The target is a putative NAD(P)H nitroreductase from Gammaproteobacteria.

Target sequence: MQAMELLLNRNSHPKLTEPVPRGLALERIYQAALRAPDHAGLTPWRFIEFSGKGLDALGEIFAEAQLQQQPGTDIEELNRLRMMPYRAPLLIAVVARIQEHPKVPVSEQLLSAGCAAHALLLAAEAEGFAGIWRSGWLCFDPHVKASLKLAAQDELVGFIYLGTPAGRRKQLPERQLADFVERWV

Starting nanobody binder, numbered sequentially: EVQLVESGGGVVQPGGSLRLSCAASGFDFDEYIMSWVRQAPGKGPEWVSSIAVVGGKTLYADSVKGRFTISRDNSKNTLYLQMNSLRPEDTALYYCARDGDDSDTGSLGRGVTHSSQGTLVTVSS

A model of the two together, with the target as the first chain:
């Protein structure tokens, strides 16, 4: 795939099925993420991969987080949360591993991990797959973070859902450069 | 408009079988977790079963485990509940439900549930 074609046409795909990236394709996807811009070479990233029974384990963590927030949550909602990882056959949690540094603020380390997450999506499309970056309250929940063994200062950037795209492609948004680009000439 | 229309209810003897269908329209069916819920006369709603978006993952209430099978056919936008070995206590209004909307960037962990009107299943002699 031509690089500009990939960059201009990448879009989120919420319907994701088997097959998933495996073997060399998956290794290249992770290697692309490790190319994220990284001030002072801190490598402020950690990736946690979920598939098969790992999706069950993540779903239980989500249900437990809900119970800690709302102990009276009914079983239907808990079971909905248990099934949230099953929106794709492969998930990658992206963690910003934050450290104190005299020259690199926390915000730059978080941005680097965000660039790594975005690179996972680009590389997956380059390998013939698709994905979507999901976020929300579970990414900020103390129980989820503790269960995934994040250090207290670490941040869960989000979950990258991956697989073979199915169903209709979403239309690319039309955006005007003048809304975002200011020129100082 | 989101529409969920179920069918297949009726009267059946104990030990008998029924298959419920829920036809979905107005949304991308294959992007949602789908569930069956029932409400017996004079009782509150009881969750019966759910099926994930992918992977064939299913969950069942203990009261129906081993007797009921949830499935989906995404090419027909249809959810199914195969009910075997029916008992009088399975008598209820059965309806299907969809989890909340899933945006392009996706909200993780929260959603608004849509549900159908229901089809009556009566298990009696």
């Amino acid at each position: 795939m031509q690089a500009m074609e990939l960059l201009l046409n990448r879009n989120s795909h919420p319907k994701l099925t088997e097959p998933v990236p495996r073997g060399l394709a998956l290794e290249r996807i992770y290697q692309a993420a490790l190319r994220a811009p990284d001030h002072a070479g801190l490598t402020p990233w950690r990736f946690i991969e979920f598939s098969g029974k790992g999706l069950d384990a993540l779903g239980e963590i989500f249900a437990e987080a809900q119970l800690q927030q709302q102990p009276g949550t009914d079983i239907e909602e808990l079971n909905r949360l248990r099934m949230m990882p099953y929106r794709a056959p492969l998930l990658i949690a992206v963690v910003a591993r934050i450290q104190e540094h005299p020259k690199v603020p926390v915000s730059e380390q978080l941005l680097s991990a965000g660039c790594a997450a975005h690179a996972l999506l680009l590389a997956a499309e380059a390998e013939g797959f698709a994905g979507i970056w999901r976020s929300g309250w579970l990414c900020f929940d103390p129980h989820v973070k503790a269960s995934l063994k994040l250090a207290a200062q670490d941040e869960l950037v989000g979950f990258i859902y991956l697989g073979t795209p199915a169903g209709r492609r979403k239309q690319l948004p039309e955006r005007q450069l003048a809304d975002f680009v200011e020129r100082w000439v | 408009e989101v529409q969920l229309v179920e069918s297949g209810g009726g009267v059946v003897q104990p030990g008998g079988s029924l298959r419920l269908s829920c036809a979905a329209s107005g949304f991308d069916f294959d992007e949602y977790i789908m569930s069956w819920v029932r409400q017996a006369p004079g009782k509150g709603p009881e969750w019966v079963s759910s099926i994930a978006v992918v992977g064939g993952k299913t969950l069942y209430a203990d009261s129906v485990k081993g007797r009921f099978t949830i499935s989906r056919d995404n090419s027909k936008n249809t959810l199914y509940l195969q009910m075997n070995s029916l008992r009088p206590e399975d008598t209820a209004l059965y309806y299907c439900a969809r989890d909340g909307d899933d945006s392009d960037t996706g909200s993780l962990g929260r959603g608004v549930t849509h549900s159908s009107q229901g089809t009556l299943v009566t298990v009696s002699s």

All structures and binding outcomes here are computed predictions, not measurements.

## Candidate 1

Binder Ser103 only grazes target Ile132. Hypothetically, would Ser103 to Pro make binding worse or better than in the starting design, our first reference?

Prediction: Better, and this becomes the reference. Pro103 makes a backbone hydrogen bond to target Arg134. Binder Val54 and Lys57 gain packing on target Lys15 and Met83, respectively, and binder Asp101 gains a salt bridge to target Arg80. Proline may stiffen the loop in a useful shape.

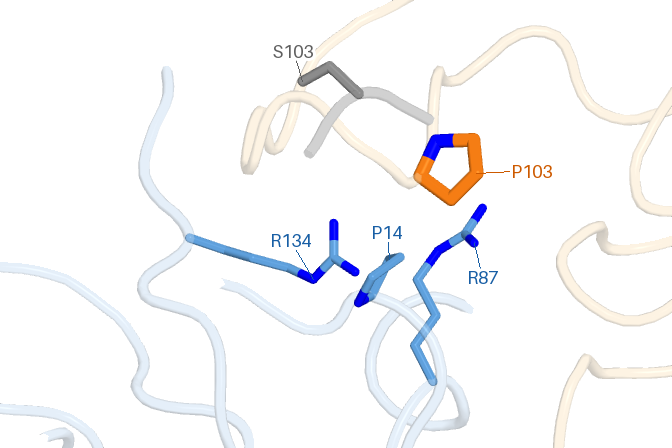
Ser103 to Pro near target Pro14, Arg87 and Arg134, with the old side chain gray (overlaid on the new pose), the new one orange and target residues blue. Dashes in these pictures mark polar contacts in a single prediction; only those that persist from model to model count as bonds in the text.

## Candidate 2

Binder Leu59 rests against Asn79, Arg82 and Met83 on a target helix. Where does Leu59 to Thr land relative to the reference?

Prediction: Below it. Thr59 loses Arg82 and only brushes the other two, probably because it is too short and polar to cover this patch.

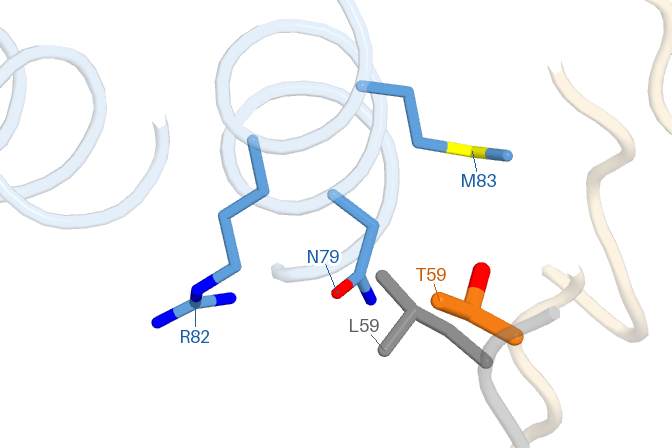
Leu59 to Thr beside target Asn79, Arg82 and Met83.

## Candidate 3

Binder Ser107 lightly contacts target Met84, Arg134 and Ser135. True or false: Ser107 to Asn would boost affinity.

Prediction: False; expected affinity stays level, and serine stays. Asn107 only skims Ser135, so neither small polar residue seems to contribute much.

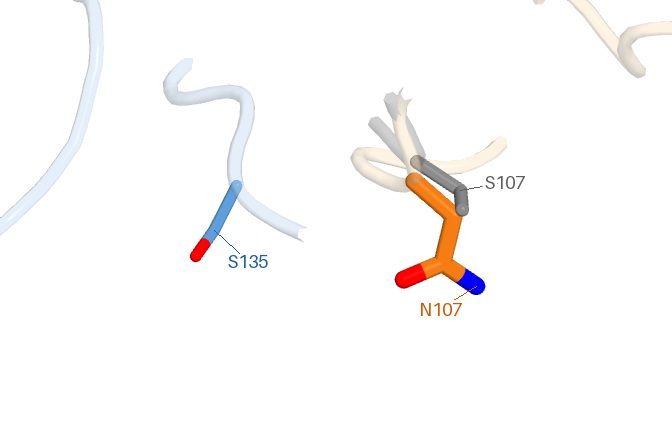
Ser107 to Asn beside target Ser135.

## Candidate 4

Binder Leu59 covers target Asn79, Arg82 and Met83. Does Leu59 to Ile make the binder stickier?

Prediction: No, less sticky. Ile59 keeps Asn79 and Met83 but loses Arg82. Binder Ser50 comes off Met83, although binder Asp101 gains target Met84. Isoleucine, like threonine, branches next to the backbone, suggesting that shape matters here beyond hydrophobicity.

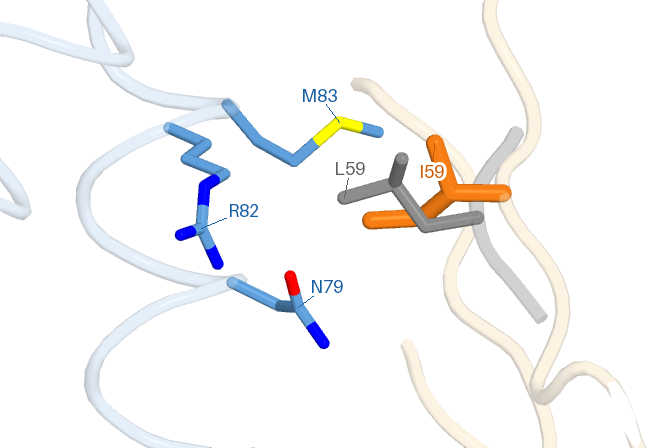
Leu59 to Ile beside target Asn79, Arg82 and Met83.

## Candidate 5

Binder Asp30 forms a salt bridge with target Lys15, and binder Ser50 touches target Met83. Binder Lys57 pairs with target Asp56 and lies against Met83 and Tyr86. Rate Asp30 to Lys, Ser50 to Phe and Lys57 to Ile as a set: helps, hurts, or neutral?

Prediction: Hurts badly, and no reliable bound pose emerges. Two salt bridges become impossible, and phenylalanine may crowd Met83, but the blame cannot be divided.

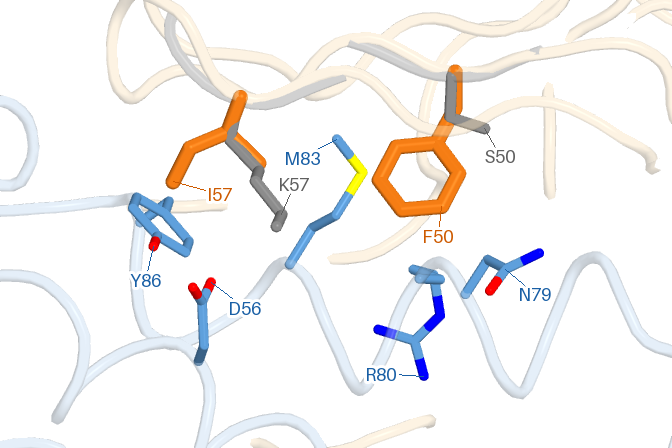
Lys57 to Ile and Ser50 to Phe, overlaid on the reference pose near target Asp56, Met83 and Tyr86.

## Candidate 6

Binder Ala52 nestles against target Met83 and Tyr86, and binder Leu59 against target Asn79, Arg82 and Met83. Would Ala52 to Ile with Leu59 to His make binding worse or better?

Prediction: Far worse. The binder cannot be placed with confidence. Extra bulk at 52, polarity at 59, or both could be responsible.

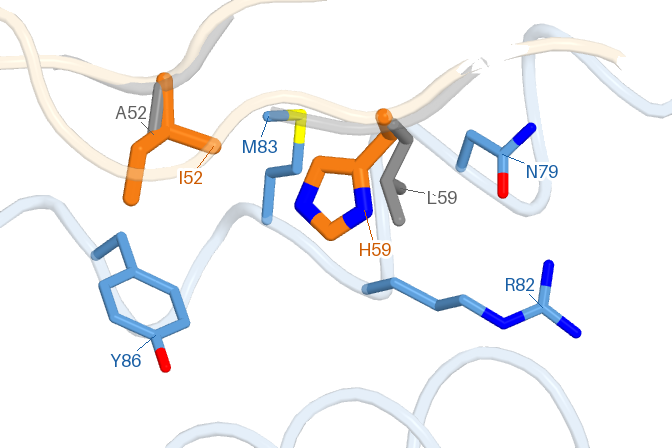
Ala52 to Ile and Leu59 to His, overlaid on the reference pose near target Asn79, Arg82, Met83 and Tyr86.

## Candidate 7

Binder Ala52 meets target Met83 and Tyr86 with just a methyl side chain. Where does Ala52 to Ile alone land relative to the reference?

Prediction: Far below it, again without a trustworthy pose. The space probably cannot hold isoleucine. This substitution could account for the previous result by itself, leaving the effect of His59 unknown.

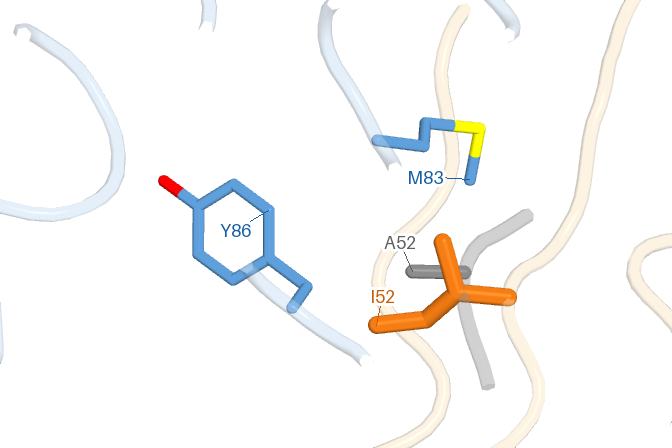
Ala52 to Ile beside target Met83 and Tyr86.

## Candidate 8

Binder Leu59 spans target Asn79, Arg82 and Met83. True or false: Leu59 to Tyr would raise affinity.

Prediction: False; modelled affinity is about the same, and leucine stays. Tyr59 keeps all three partners, though binder Trp47, Lys57 and Leu108 lose packing on target Asn79, Met83 and Met84, respectively. Reaching Arg82 may be what separates leucine and tyrosine from threonine and isoleucine.

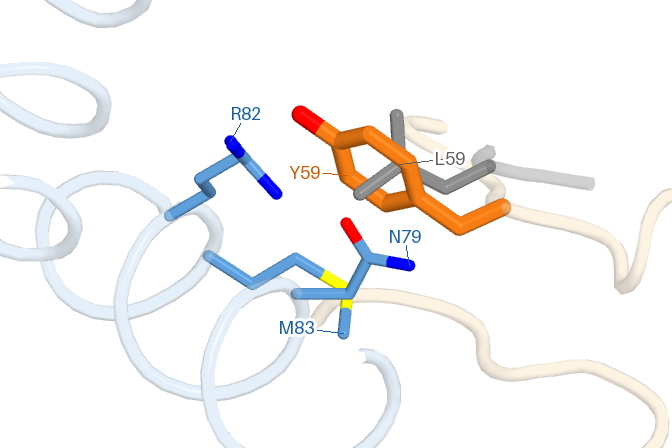
Leu59 to Tyr beside target Asn79, Arg82 and Met83.

## Candidate 9

Binder Lys57 lies along target Met83 and Tyr86 and forms a salt bridge with target Asp56. Does Lys57 to Asn make the binder stickier?

Prediction: No, far less sticky, with no dependable pose. Short, neutral asparagine cannot form the salt bridge and probably sacrifices packing too. Losing this lysine may also have harmed candidate 5.

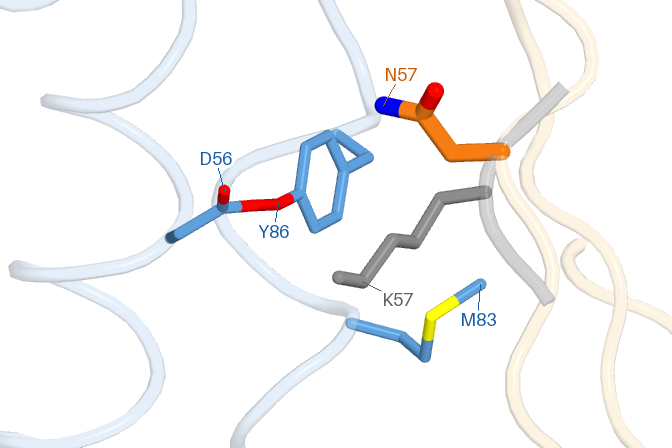
Lys57 to Asn beside target Asp56, Met83 and Tyr86.

## Candidate 10

Binder Gly55 has no consistent contact with the target. Rate Gly55 to Leu: helps, hurts, or neutral?

Prediction: Helps, so Leu55 joins Pro103 in the reference. It settles against target Glu18, Tyr86 and Pro89, probably burying loop surface that glycine leaves uncovered.

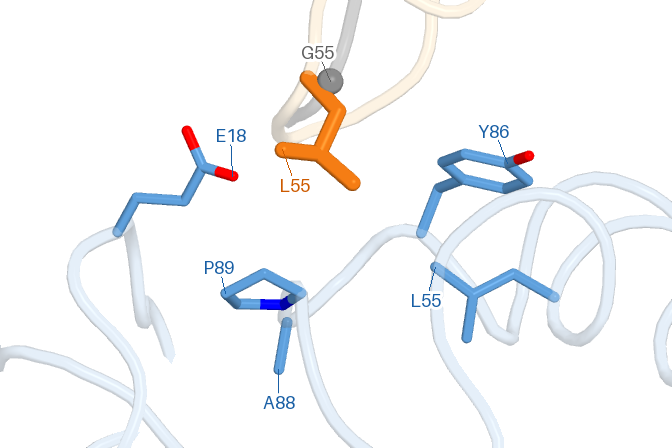
Binder Gly55 to Leu near target Glu18, Tyr86, Ala88 and Pro89.

## Candidate 11

Binder Glu31 makes a backbone hydrogen bond to target Arg87, while binder Leu55 covers target Glu18, Tyr86 and Pro89. Hypothetically, would Glu31 to Asp with Leu55 to Gly worsen or improve binding?

Prediction: Worsen it greatly. Asp31 keeps the hydrogen bond, but Gly55 gives up leucine's packing. Binder Asp99 loses its salt bridge to target Arg80, and binder Asp104 its packing on target Lys170. Undoing the previous gain likely explains part of the drop; the shorter Asp31 may add to it.

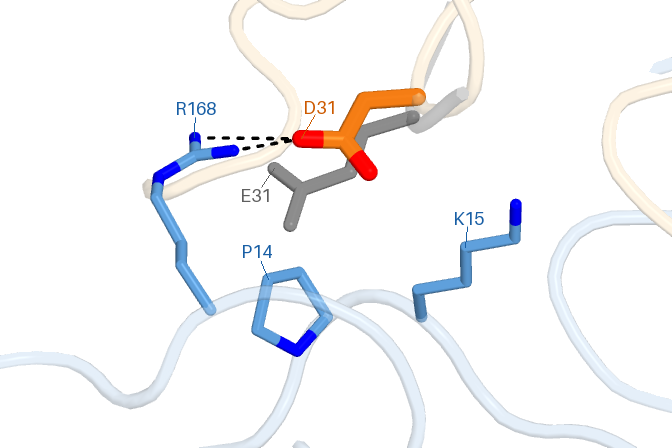
Glu31 to Asp near target Pro14, Lys15 and Arg168.

## Candidate 12

Binder Gly106 and Gly109 make backbone hydrogen bonds to target Ser135 and Arg80, respectively. Where does Gly106 to Arg with Gly109 to Ala land relative to the reference?

Prediction: On par, and neither is kept. Both bonds survive. Arg106 leans on target Trp133 but approaches the positive target Arg10, so repulsion may offset the packing. Binder Leu108 trades target Phe159 for Leu138.

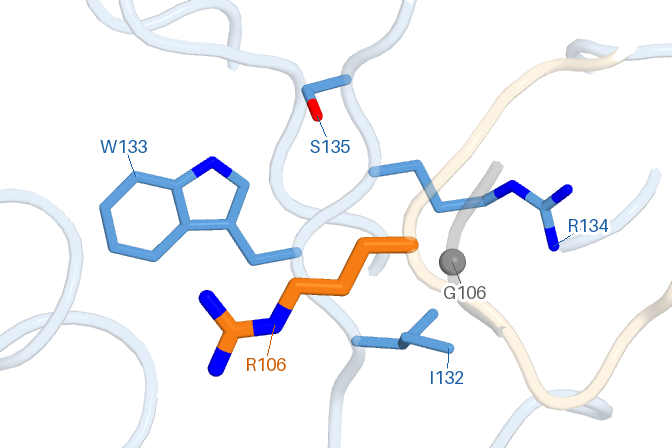
Gly106 to Arg beside target Ile132, Trp133, Arg134 and Ser135.

## Candidate 13

Binder Asp28 sits against target Arg168 in a salt bridge. True or false: Asp28 to Glu would boost affinity.

Prediction: False; computed affinity holds level, and aspartate stays. Glu28 makes the same contacts, suggesting that the flexible arginine accommodates either length of acid.

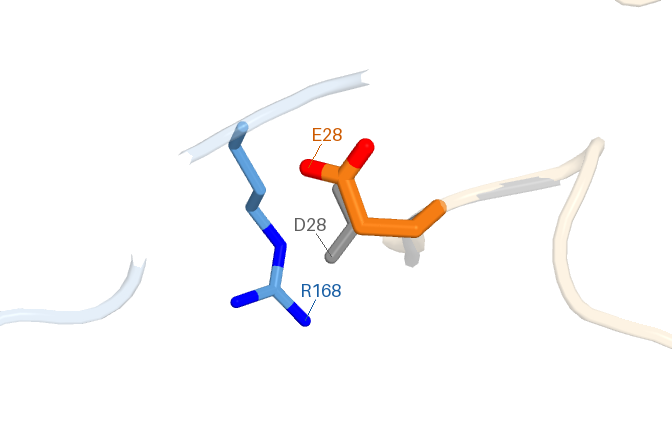
Asp28 to Glu beside target Arg168.

## Candidate 14

Binder Leu108 contacts target Met84, Arg134, Ser135 and Phe159, and bonds backbone to backbone with Ser135. Binder Val112 has no stable target partner. Do Leu108 to Ile and Val112 to Ile make the binder stickier?

Prediction: Yes, stickier, and both enter the reference. Ile108 exchanges Phe159 for target Leu138 and keeps the rest, while Ile112 still lacks a steady partner. Binder Gly111 gains a backbone hydrogen bond to target Glu77. The loop may seat better, though neither substitution can be credited alone.

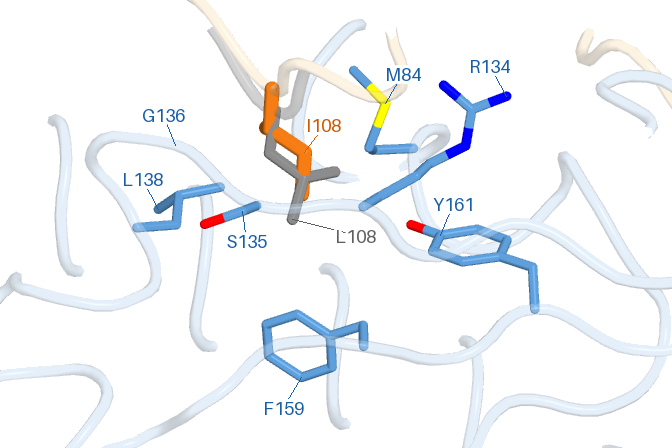
Leu108 to Ile among target Met84, Arg134, Ser135, Leu138 and Phe159.

## Candidate 15

Binder Asp104 forms a salt bridge with target Arg168 and meets target Lys170 through packing and a backbone hydrogen bond. Binder Ser107 and Thr113 just brush target Ser135 and Glu76, respectively. Rate Asp104 to Arg, Ser107 to Tyr and Thr113 to Asp together: helps, hurts, or neutral?

Prediction: Helps, and all three are kept. Arg104 retains the Lys170 contacts, lies against target Pro14 and Arg168, and hydrogen-bonds to the latter's backbone. Tyr107 rests on target Gly136, while Asp113 makes no lasting contact.

Binder Ile33 gains packing on target Met84, and binder Gly109 a backbone hydrogen bond to target Trp137; binder Asp30 loses packing on target Lys15. The added contacts may outweigh the lost salt bridge and the like charge near Arg168, but individual contributions are unresolved.

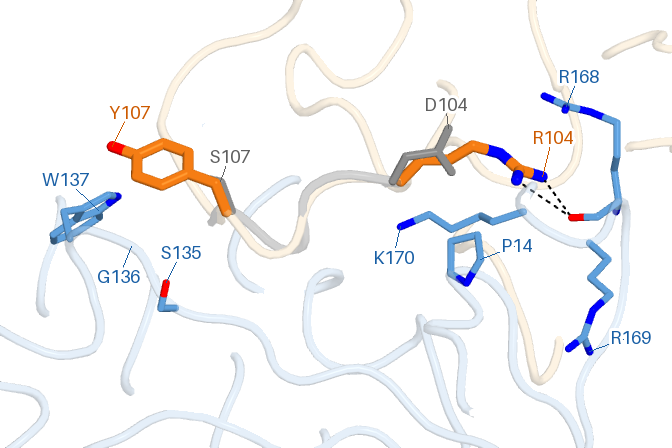
Asp104 to Arg and Ser107 to Tyr near target Pro14, Gly136, Arg168 and Lys170.

## The resulting design

Candidate 15 is the best overall, predicted to bind far better than the start and with a confidently modelled interface. It carries Gly55 to Leu, Ser103 to Pro, Asp104 to Arg, Ser107 to Tyr, Leu108 to Ile, Val112 to Ile and Thr113 to Asp.

Final sequence: EVQLVESGGGVVQPGGSLRLSCAASGFDFDEYIMSWVRQAPGKGPEWVSSIAVVLGKTLYADSVKGRFTISRDNSKNTLYLQMNSLRPEDTALYYCARDGDDPRTGYIGRGIDHSSQGTLVTVSS

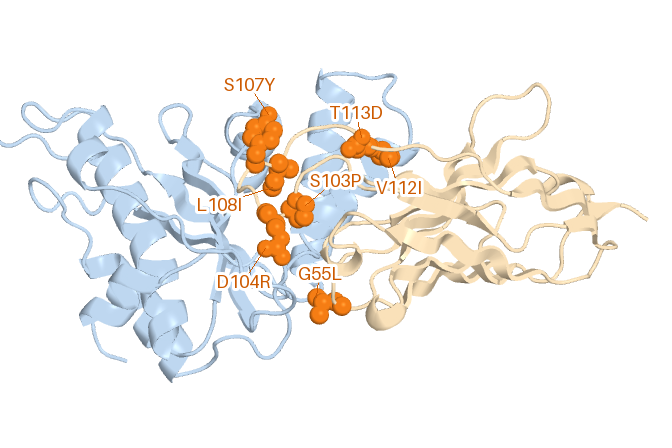
The final complex, with the target pale blue, the binder pale orange and substituted side chains as orange spheres.

## What this target wants

Around target Met83 and Tyr86, the predictions favor a close fit from the binder: small alanine at 52, hydrophobic leucine at 55, lysine at 57 to pair with target Asp56, and leucine or tyrosine at 59 to reach target Arg82.

In the binder's long loop, they favor proline at 103, the isoleucine pair at 108 and 112, and Arg104, Tyr107 and Asp113 as a group. Backbone hydrogen bonds link this loop to target Arg80, Arg134, Ser135 and Trp137. The favored design also keeps acids at 28, 30, 99 and 101, facing the positive target residues Arg168, Lys15, Arg87 and Arg80.

The predictions argue most strongly against bulk at binder position 52 and losing Lys57. They also disfavor threonine or isoleucine at 59 and a return to glycine at 55, especially alongside Asp31.